# Edits to a nanobody against a Shewanella RNA 2',3'-cyclic phosphodiesterase

The nanobody covered a helix and the following loop on the RNA 2',3'-cyclic phosphodiesterase from Shewanella. The helix offered hydrophobic side chains among glutamines, while the loop was largely polar and acidic.

Target sequence: MKKRLFLGFSPDTEQIQSLLRLQSALPGPCNPVPPTNLHMTLAFLGPLSQAQQQQLIQSLNQMDKPSFSVTLDKLCLWQKPRILCLTGAPSDAALKQMAIQTQLMAAHLGLHQSEYDYQPHITLCRKAYILPQHIKVPALTLKPTQLHLYHSHNPGDGVRYRILKSWPLDKA

Starting nanobody: QVQLQESGGGLVQAGGSLRLSCAASGNISSILVMGWYRQAPGKEREFVAGIQGSDTAYADSVKGRFTISRDNAKNTVYLQMNSLKPEDTAVYYCAAVARSPSTLYWGQGTQVTVSS

Modelled complex:
Amino acid sequence: MKKRLFLGFSPDTEQIQSLLRLQSALPGPCNPVPPTNLHMTLAFLGPLSQAQQQQLIQSLNQMDKPSFSVTLDKLCLWQKPRILCLTGAPSDAALKQMAIQTQLMAAHLGLHQSEYDYQPHITLCRKAYILPQHIKVPALTLKPTQLHLYHSHNPGDGVRYRILKSWPLDKA
Amino acid sequence: QVQLQESGGGLVQAGGSLRLSCAASGNISSILVMGWYRQAPGKEREFVAGIQGSDTAYADSVKGRFTISRDNAKNTVYLQMNSLKPEDTAVYYCAAVARSPSTLYWGQGTQVTVSS
Repeated sequence: MKKRLFLGFSPDTEQIQSLLRLQSALPGPCNPVPPTNLHMTLAFLGPLSQAQQQQLIQSLNQMDKPSFSVTLDKLCLWQKPRILCLTGAPSDAALKQMAIQTQLMAAHLGLHQSEYDYQPHITLCRKAYILPQHIKVPALTLKPTQLHLYHSHNPGDGVRYRILKSWPLDKA
Repeated sequence: QVQLQESGGGLVQAGGSLRLSCAASGNISSILVMGWYRQAPGKEREFVAGIQGSDTAYADSVKGRFTISRDNAKNTVYLQMNSLKPEDTAVYYCAAVARSPSTLYWGQGTQVTVSS
């Protein structure tokens, strides 16, 4: 049975509270992402077979995982997926390195590939059609300590994310 | 349709240098990411280096010794390999990920042999 997987990072508790406050200020209608699902995406991988999952985990065990810092300070509406995101420039070389390596790794394993250059983002809400104006956007600086492999599934009442495996990032 | 042609492999003594080239042809405007993998006898093909625009990534085992670069005018990616070790002996493969549709292309490989 295939599982829909992605790679990403978790905000800390204080950052989740900041994201919840930002979500509550958004005009409706849209579907806010629950606090347990908030994350910064590194790579969407799509559905993986069990063999592909094992190969992916072996490759991730060997991947260099440098620490990084990224500031997300801009709201963007991504029209094709209809999501409103908090985004930022991928200025940190370590984050860019991981994005390049995971993109090549995903291609090598026959997995899903983005058609766009990597941009760090946290999805705030789905089914969003309007980019809000007149909203104060916080600058959120993430310094995650772990890379997570997430399983995305929908048991019928909404998408839920579960961490399947985590790897520590290298010390700064 | 993307075609990749590697060159620059050969035999070198430990501590020496080689420069590998990978020339891309065909639908090159579709290329998103390029990189190098290597495969030693009896081992799995492993990531060496990748490049997207000006951003680069390296395997831990080659950091500080190998440099990936790109000449957009020639549609060519290079791998400068310095301070070579016998453990670097492998067939080196150029890889390219194209977009729309997403497709991985490989070169035919070039042998690098590092003698002790």

All structures and binding effects described here were computed rather than measured. Residues are numbered sequentially along each chain, not by an antibody scheme. Each variant was made from, and compared with, the best design so far, called the baseline.

## S100I

Binder S100, in CDR3, hydrogen-bonded to target E115. S100I was predicted to impair binding. The variant could not be placed reliably on the target, but a branched hydrophobic side chain may have suited this polar loop poorly.

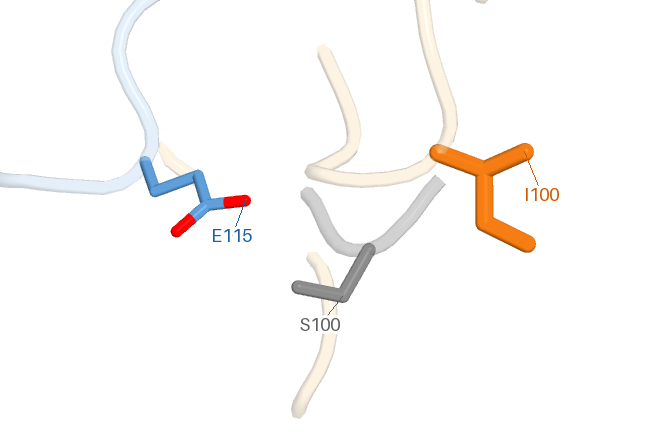
S100I beside target E115, with the old side chain gray, the new one orange and the target's residues blue. Here and below, any dashes link polar atoms that lie close in one sampled model; a bond that most other predictions lack is treated as absent in the text.

## G50Y and R99A

Binder G50, in CDR2, grazed target I100 and L104, while R99, in CDR3, rested against target E115. The variant was expected to bind less tightly than the baseline. Its binding mode was uncertain. Tyrosine may have crowded the helix, or alanine may have removed a useful charge.

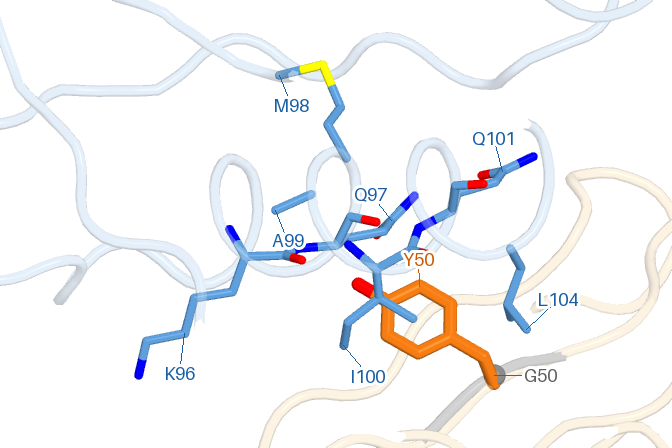
G50Y, laid onto the earlier design's pose, near target I100, Q101 and L104.

## V33I and D55E

Binder V33, in CDR1, lay against target Q103 and L104, and D55, in CDR2, formed a salt bridge with target K96. Together the edits weakened predicted binding. No dependable complex emerged. Both edits preserved chemistry while adding a carbon, so at least one site may have been sensitive to size.

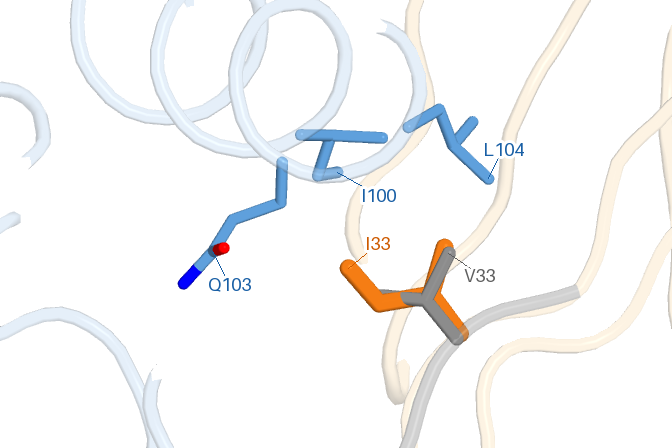
V33I with target I100, Q103 and L104.

## S100K

Lysine replaced the binder serine that hydrogen-bonded to target E115. Predicted affinity stayed about level with the baseline, and the edit was not kept. The lysine found no lasting partner, suggesting that the hydrogen bond was dispensable and that isoleucine had carried a separate cost.

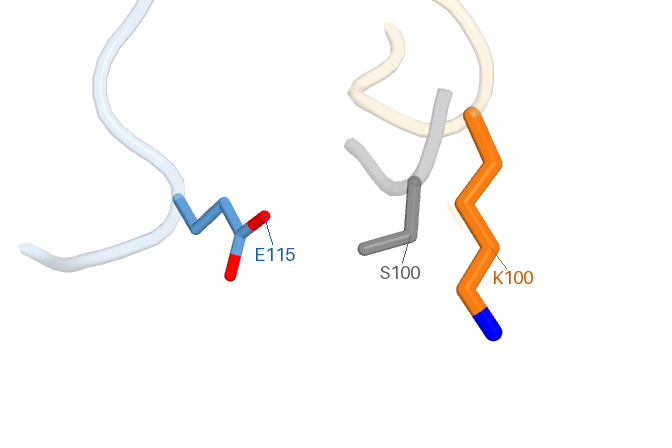
S100K with target E115.

## Y58F and R99H

Binder Y58, in CDR2, brushed target Q97 and Q101, and binder R99 contacted target E115. The pair was predicted to impair binding. Without a trustworthy structure, the effects of removing the tyrosine hydroxyl and replacing arginine with a mostly neutral ring remained unexplained.

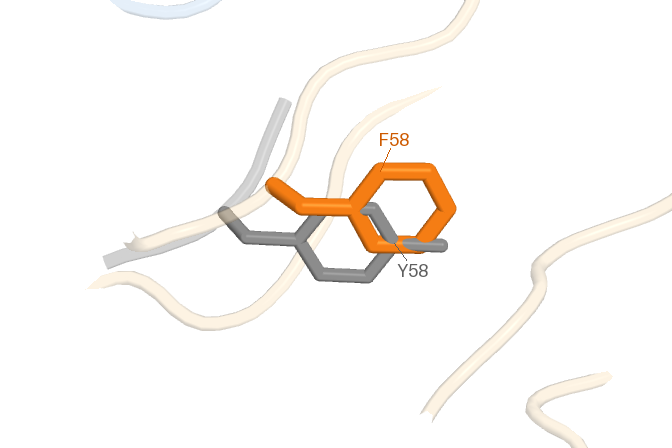
Y58F, with no target residue close enough to be drawn.

## S100Y and L104Q

In CDR3, binder S100 bonded to target E115, and binder L104 sat against target A107. This variant was expected to bind less tightly than the baseline. Its position was unresolved. A bulky ring beside the loop or a polar amide at a hydrophobic contact could have been responsible.

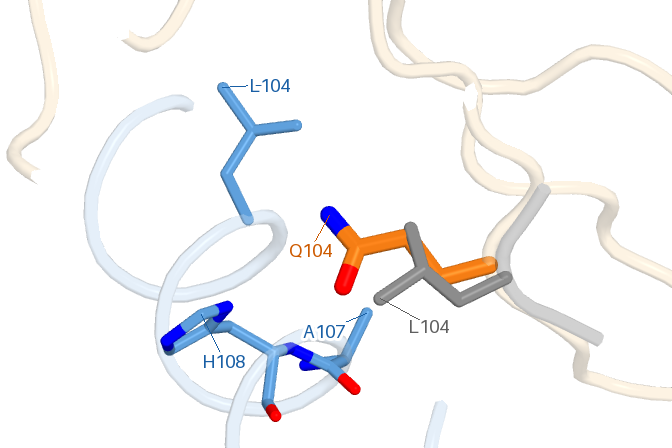
The binder edit L104Q with target L104, A107 and H108.

## Q52G and S102N

Binder Q52, in CDR2, touched target I100 and hydrogen-bonded to target Q103, while S102, in CDR3, leaned on target Q113. The edits weakened computed binding and left no reliable arrangement. Losing the glutamine's contacts was a plausible cause, although neither edit was tried alone.

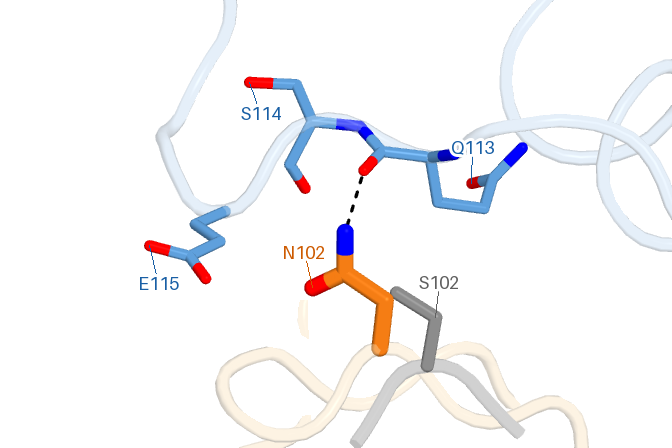
S102N with target Q113, S114 and E115.

## G50A and Y58S

Both CDR2 residues met the helix lightly, G50 at target I100 and L104, and Y58 at target Q97 and Q101. Predicted affinity sank below the baseline. No clear pose was found. Even a methyl group may have crowded position 50, or the lost ring may have supported CDR2.

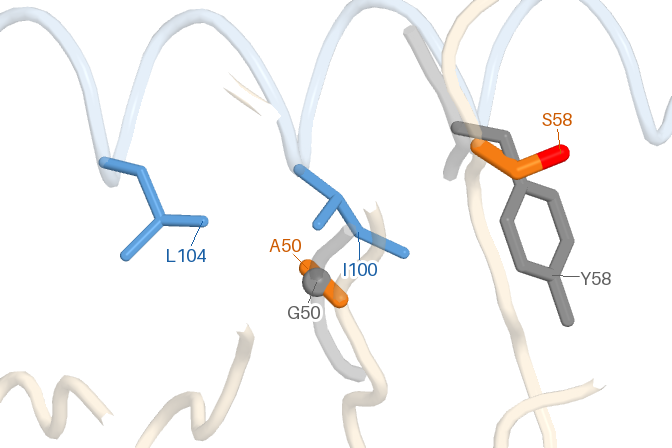
Y58S and G50A with target I100 and L104.

## G50M and R99N

Methionine replaced the binder glycine near target I100 and L104, and asparagine replaced the arginine against target E115. These edits were predicted to impair binding. The complex was poorly defined, and added bulk at position 50 again could not be separated from lost charge at position 99.

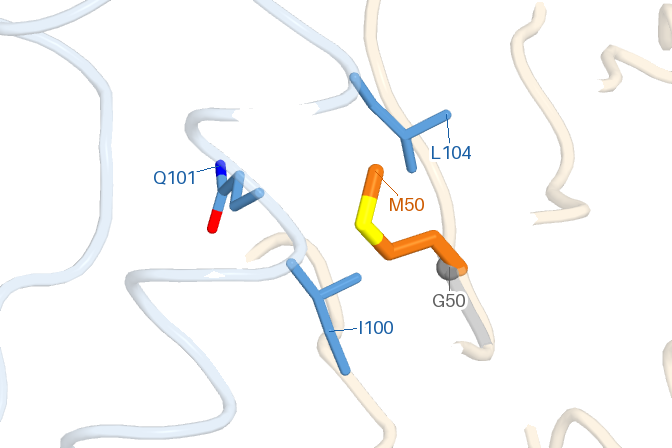
G50M, laid onto the earlier design's pose, with target I100, Q101 and L104.

## A57G

Binder A57, in CDR2, nestled against target Q97 and I100. The A57G variant was expected to bind less tightly than the baseline. Although its geometry was uncertain, this single edit suggested that the methyl group provided useful packing, or that glycine loosened CDR2.

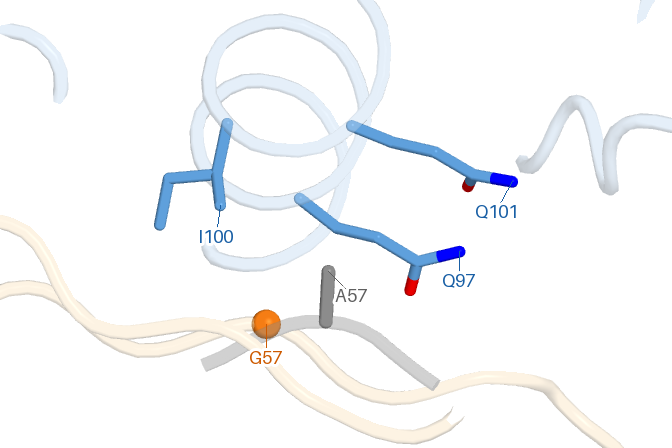
A57G with target Q97, I100 and Q101.

## L32K

Binder L32, in CDR1, made only glancing contact with target Q103, S114 and D117. L32K greatly strengthened predicted binding, and the variant replaced the starting design as the baseline. The lysine hydrogen-bonded to the backbone of target S114. Its amine probably suited this polar site, near acidic D117, better than leucine's hydrocarbon tip.

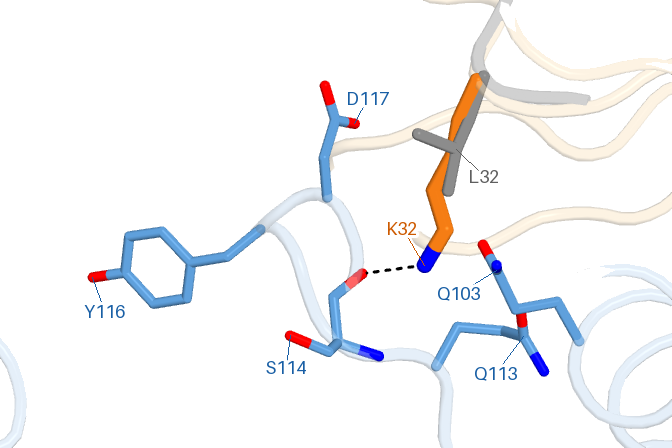
L32K with target Q103, Q113, S114, Y116 and D117.

## D55Y and V97T

Binder D55 paired with target K96, and V97, in CDR3, fitted against target A107 and Q113. Predicted affinity fell far below the baseline. No convincing complex formed. Tyrosine could not keep the salt bridge, and threonine made a packing residue more polar, so either could have contributed.

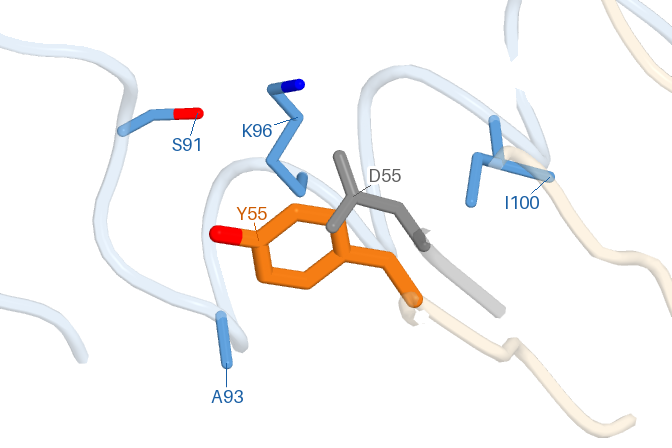
D55Y with target S91, A93, K96 and I100.

## G50M and L104W

Binder G50 lay just within reach of target I100 and L104, while the binder's own L104 contacted target A107. The pair was predicted to impair binding severely. The variant had no dependable placement, but one or both larger side chains may have obstructed the helix.

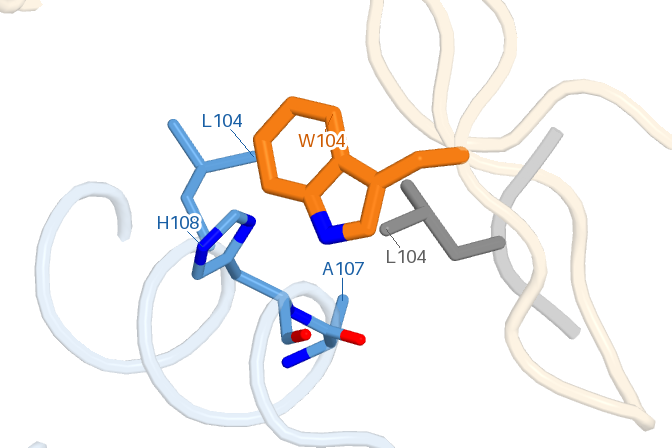
The binder edit L104W with target L104, A107 and H108.

## P101E and T103R

Neither P101 nor T103, in the binder's CDR3, touched the target consistently. The variant was expected to bind more tightly than the baseline, and both edits were carried forward.

Binder E101 only grazed target Q113, and binder R103 only grazed target A107. Elsewhere, binder K32 gained hydrogen bonds to target Q103 and Q113, and binder V97 reached target L104. Binder Y37 lost its hydrogen bond to the target L104 backbone and its contact with target H108, and binder S102 left target Q113. The benefit may therefore have been indirect, through a resettling of CDR3.

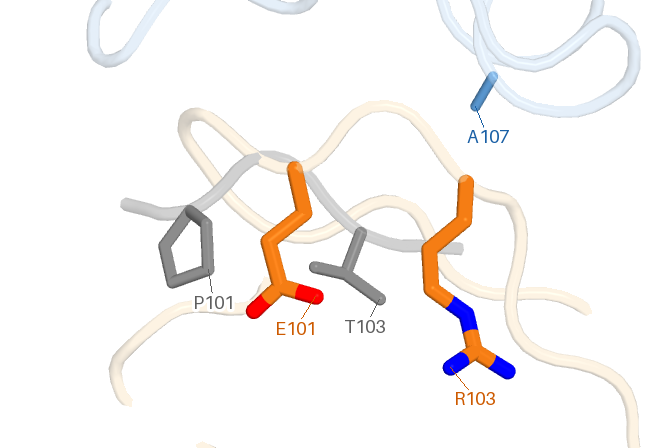
P101E and T103R with target A107.

## S30R and S102R

Binder S30, in CDR1, had no stable target partner. Binder S102 now lay against target G110 and L111, hydrogen-bonding to the latter's backbone. The edits strengthened predicted binding and both joined the baseline.

Binder R30 formed a salt bridge with target E115, while binder R102 gave up the backbone bond but stretched along target G110, L111 and H112. Binder S100 gained hydrogen bonds to the side chain and backbone of target E115, and binder Q52 lost its bond to target D117. Added positive charge probably suited the acidic loop, though neither arginine could be credited alone.

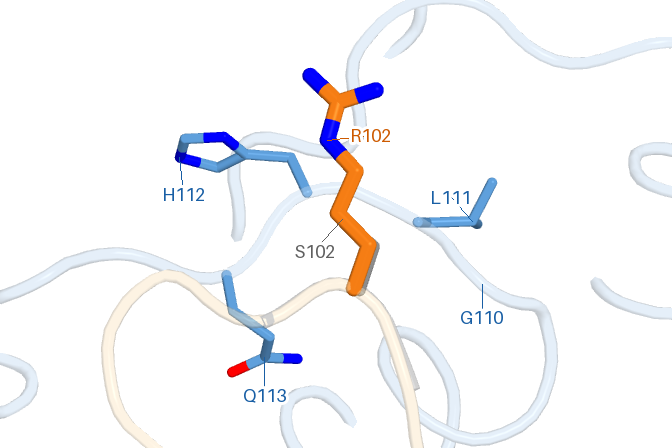
S102R with target G110, L111, H112 and Q113.

## S100G

Binder S100 made backbone hydrogen bonds with target Q113 and S114, besides its bonds to target E115. With S100G, predicted affinity stayed about level, and the baseline was retained. Glycine kept only the backbone bond to target S114, again suggesting that the serine hydroxyl was dispensable.

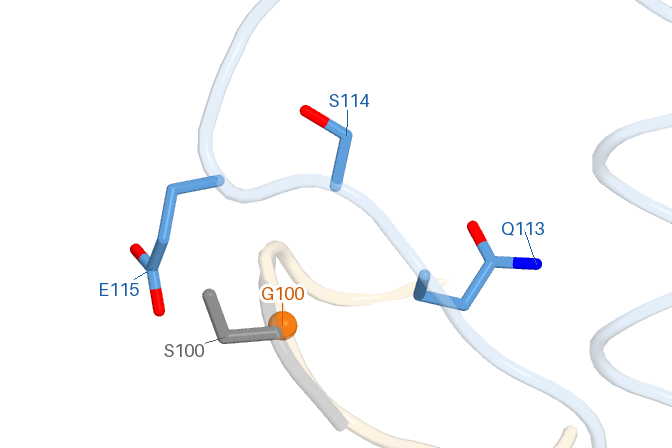
S100G with target Q113, S114 and E115.

## S30R, L32K, P101E, S102R and T103R together

The best design carried these five edits. It had a confidently modelled interface and was predicted to bind far better than the start.

Final nanobody: QVQLQESGGGLVQAGGSLRLSCAASGNISRIKVMGWYRQAPGKEREFVAGIQGSDTAYADSVKGRFTISRDNAKNTVYLQMNSLKPEDTAVYYCAAVARSERRLYWGQGTQVTVSS

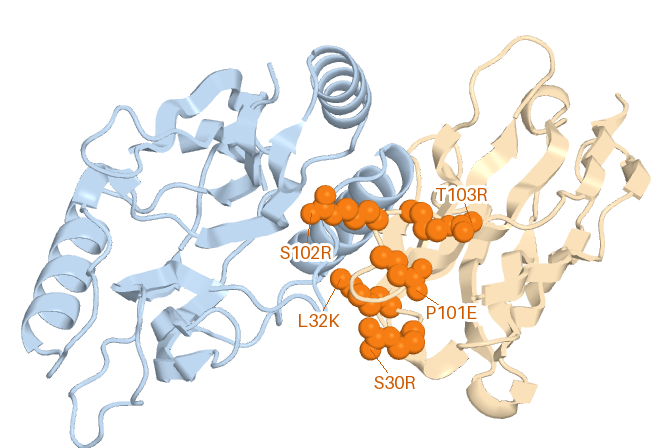
The final complex, with the target pale blue, the binder pale orange and side chains that differ from the start as orange spheres.

Against the target helix, the predictions favored keeping the existing fit. Binder V33, F47, A57, V97, L104 and W106 supplied hydrophobic packing, Q52 an amide for target Q103, and D55 a short acid for target K96. Binder K63 also paired with target D64, outside the helix. Glycine at binder position 57 was disfavored. So was every variant that enlarged binder G50 or replaced binder D55, R99 or L104, although each carried a second edit.

Against the target loop, the predictions favored long, positively charged hydrogen-bond donors. Lysine at binder position 32 had the clearest support. Arginines at 30 and 102 helped as a pair, as did glutamate at 101 with arginine at 103, and the retained R99 formed a salt bridge with target D117. At binder position 100, the predictions tolerated serine, lysine or glycine, but argued against isoleucine and, less certainly, tyrosine.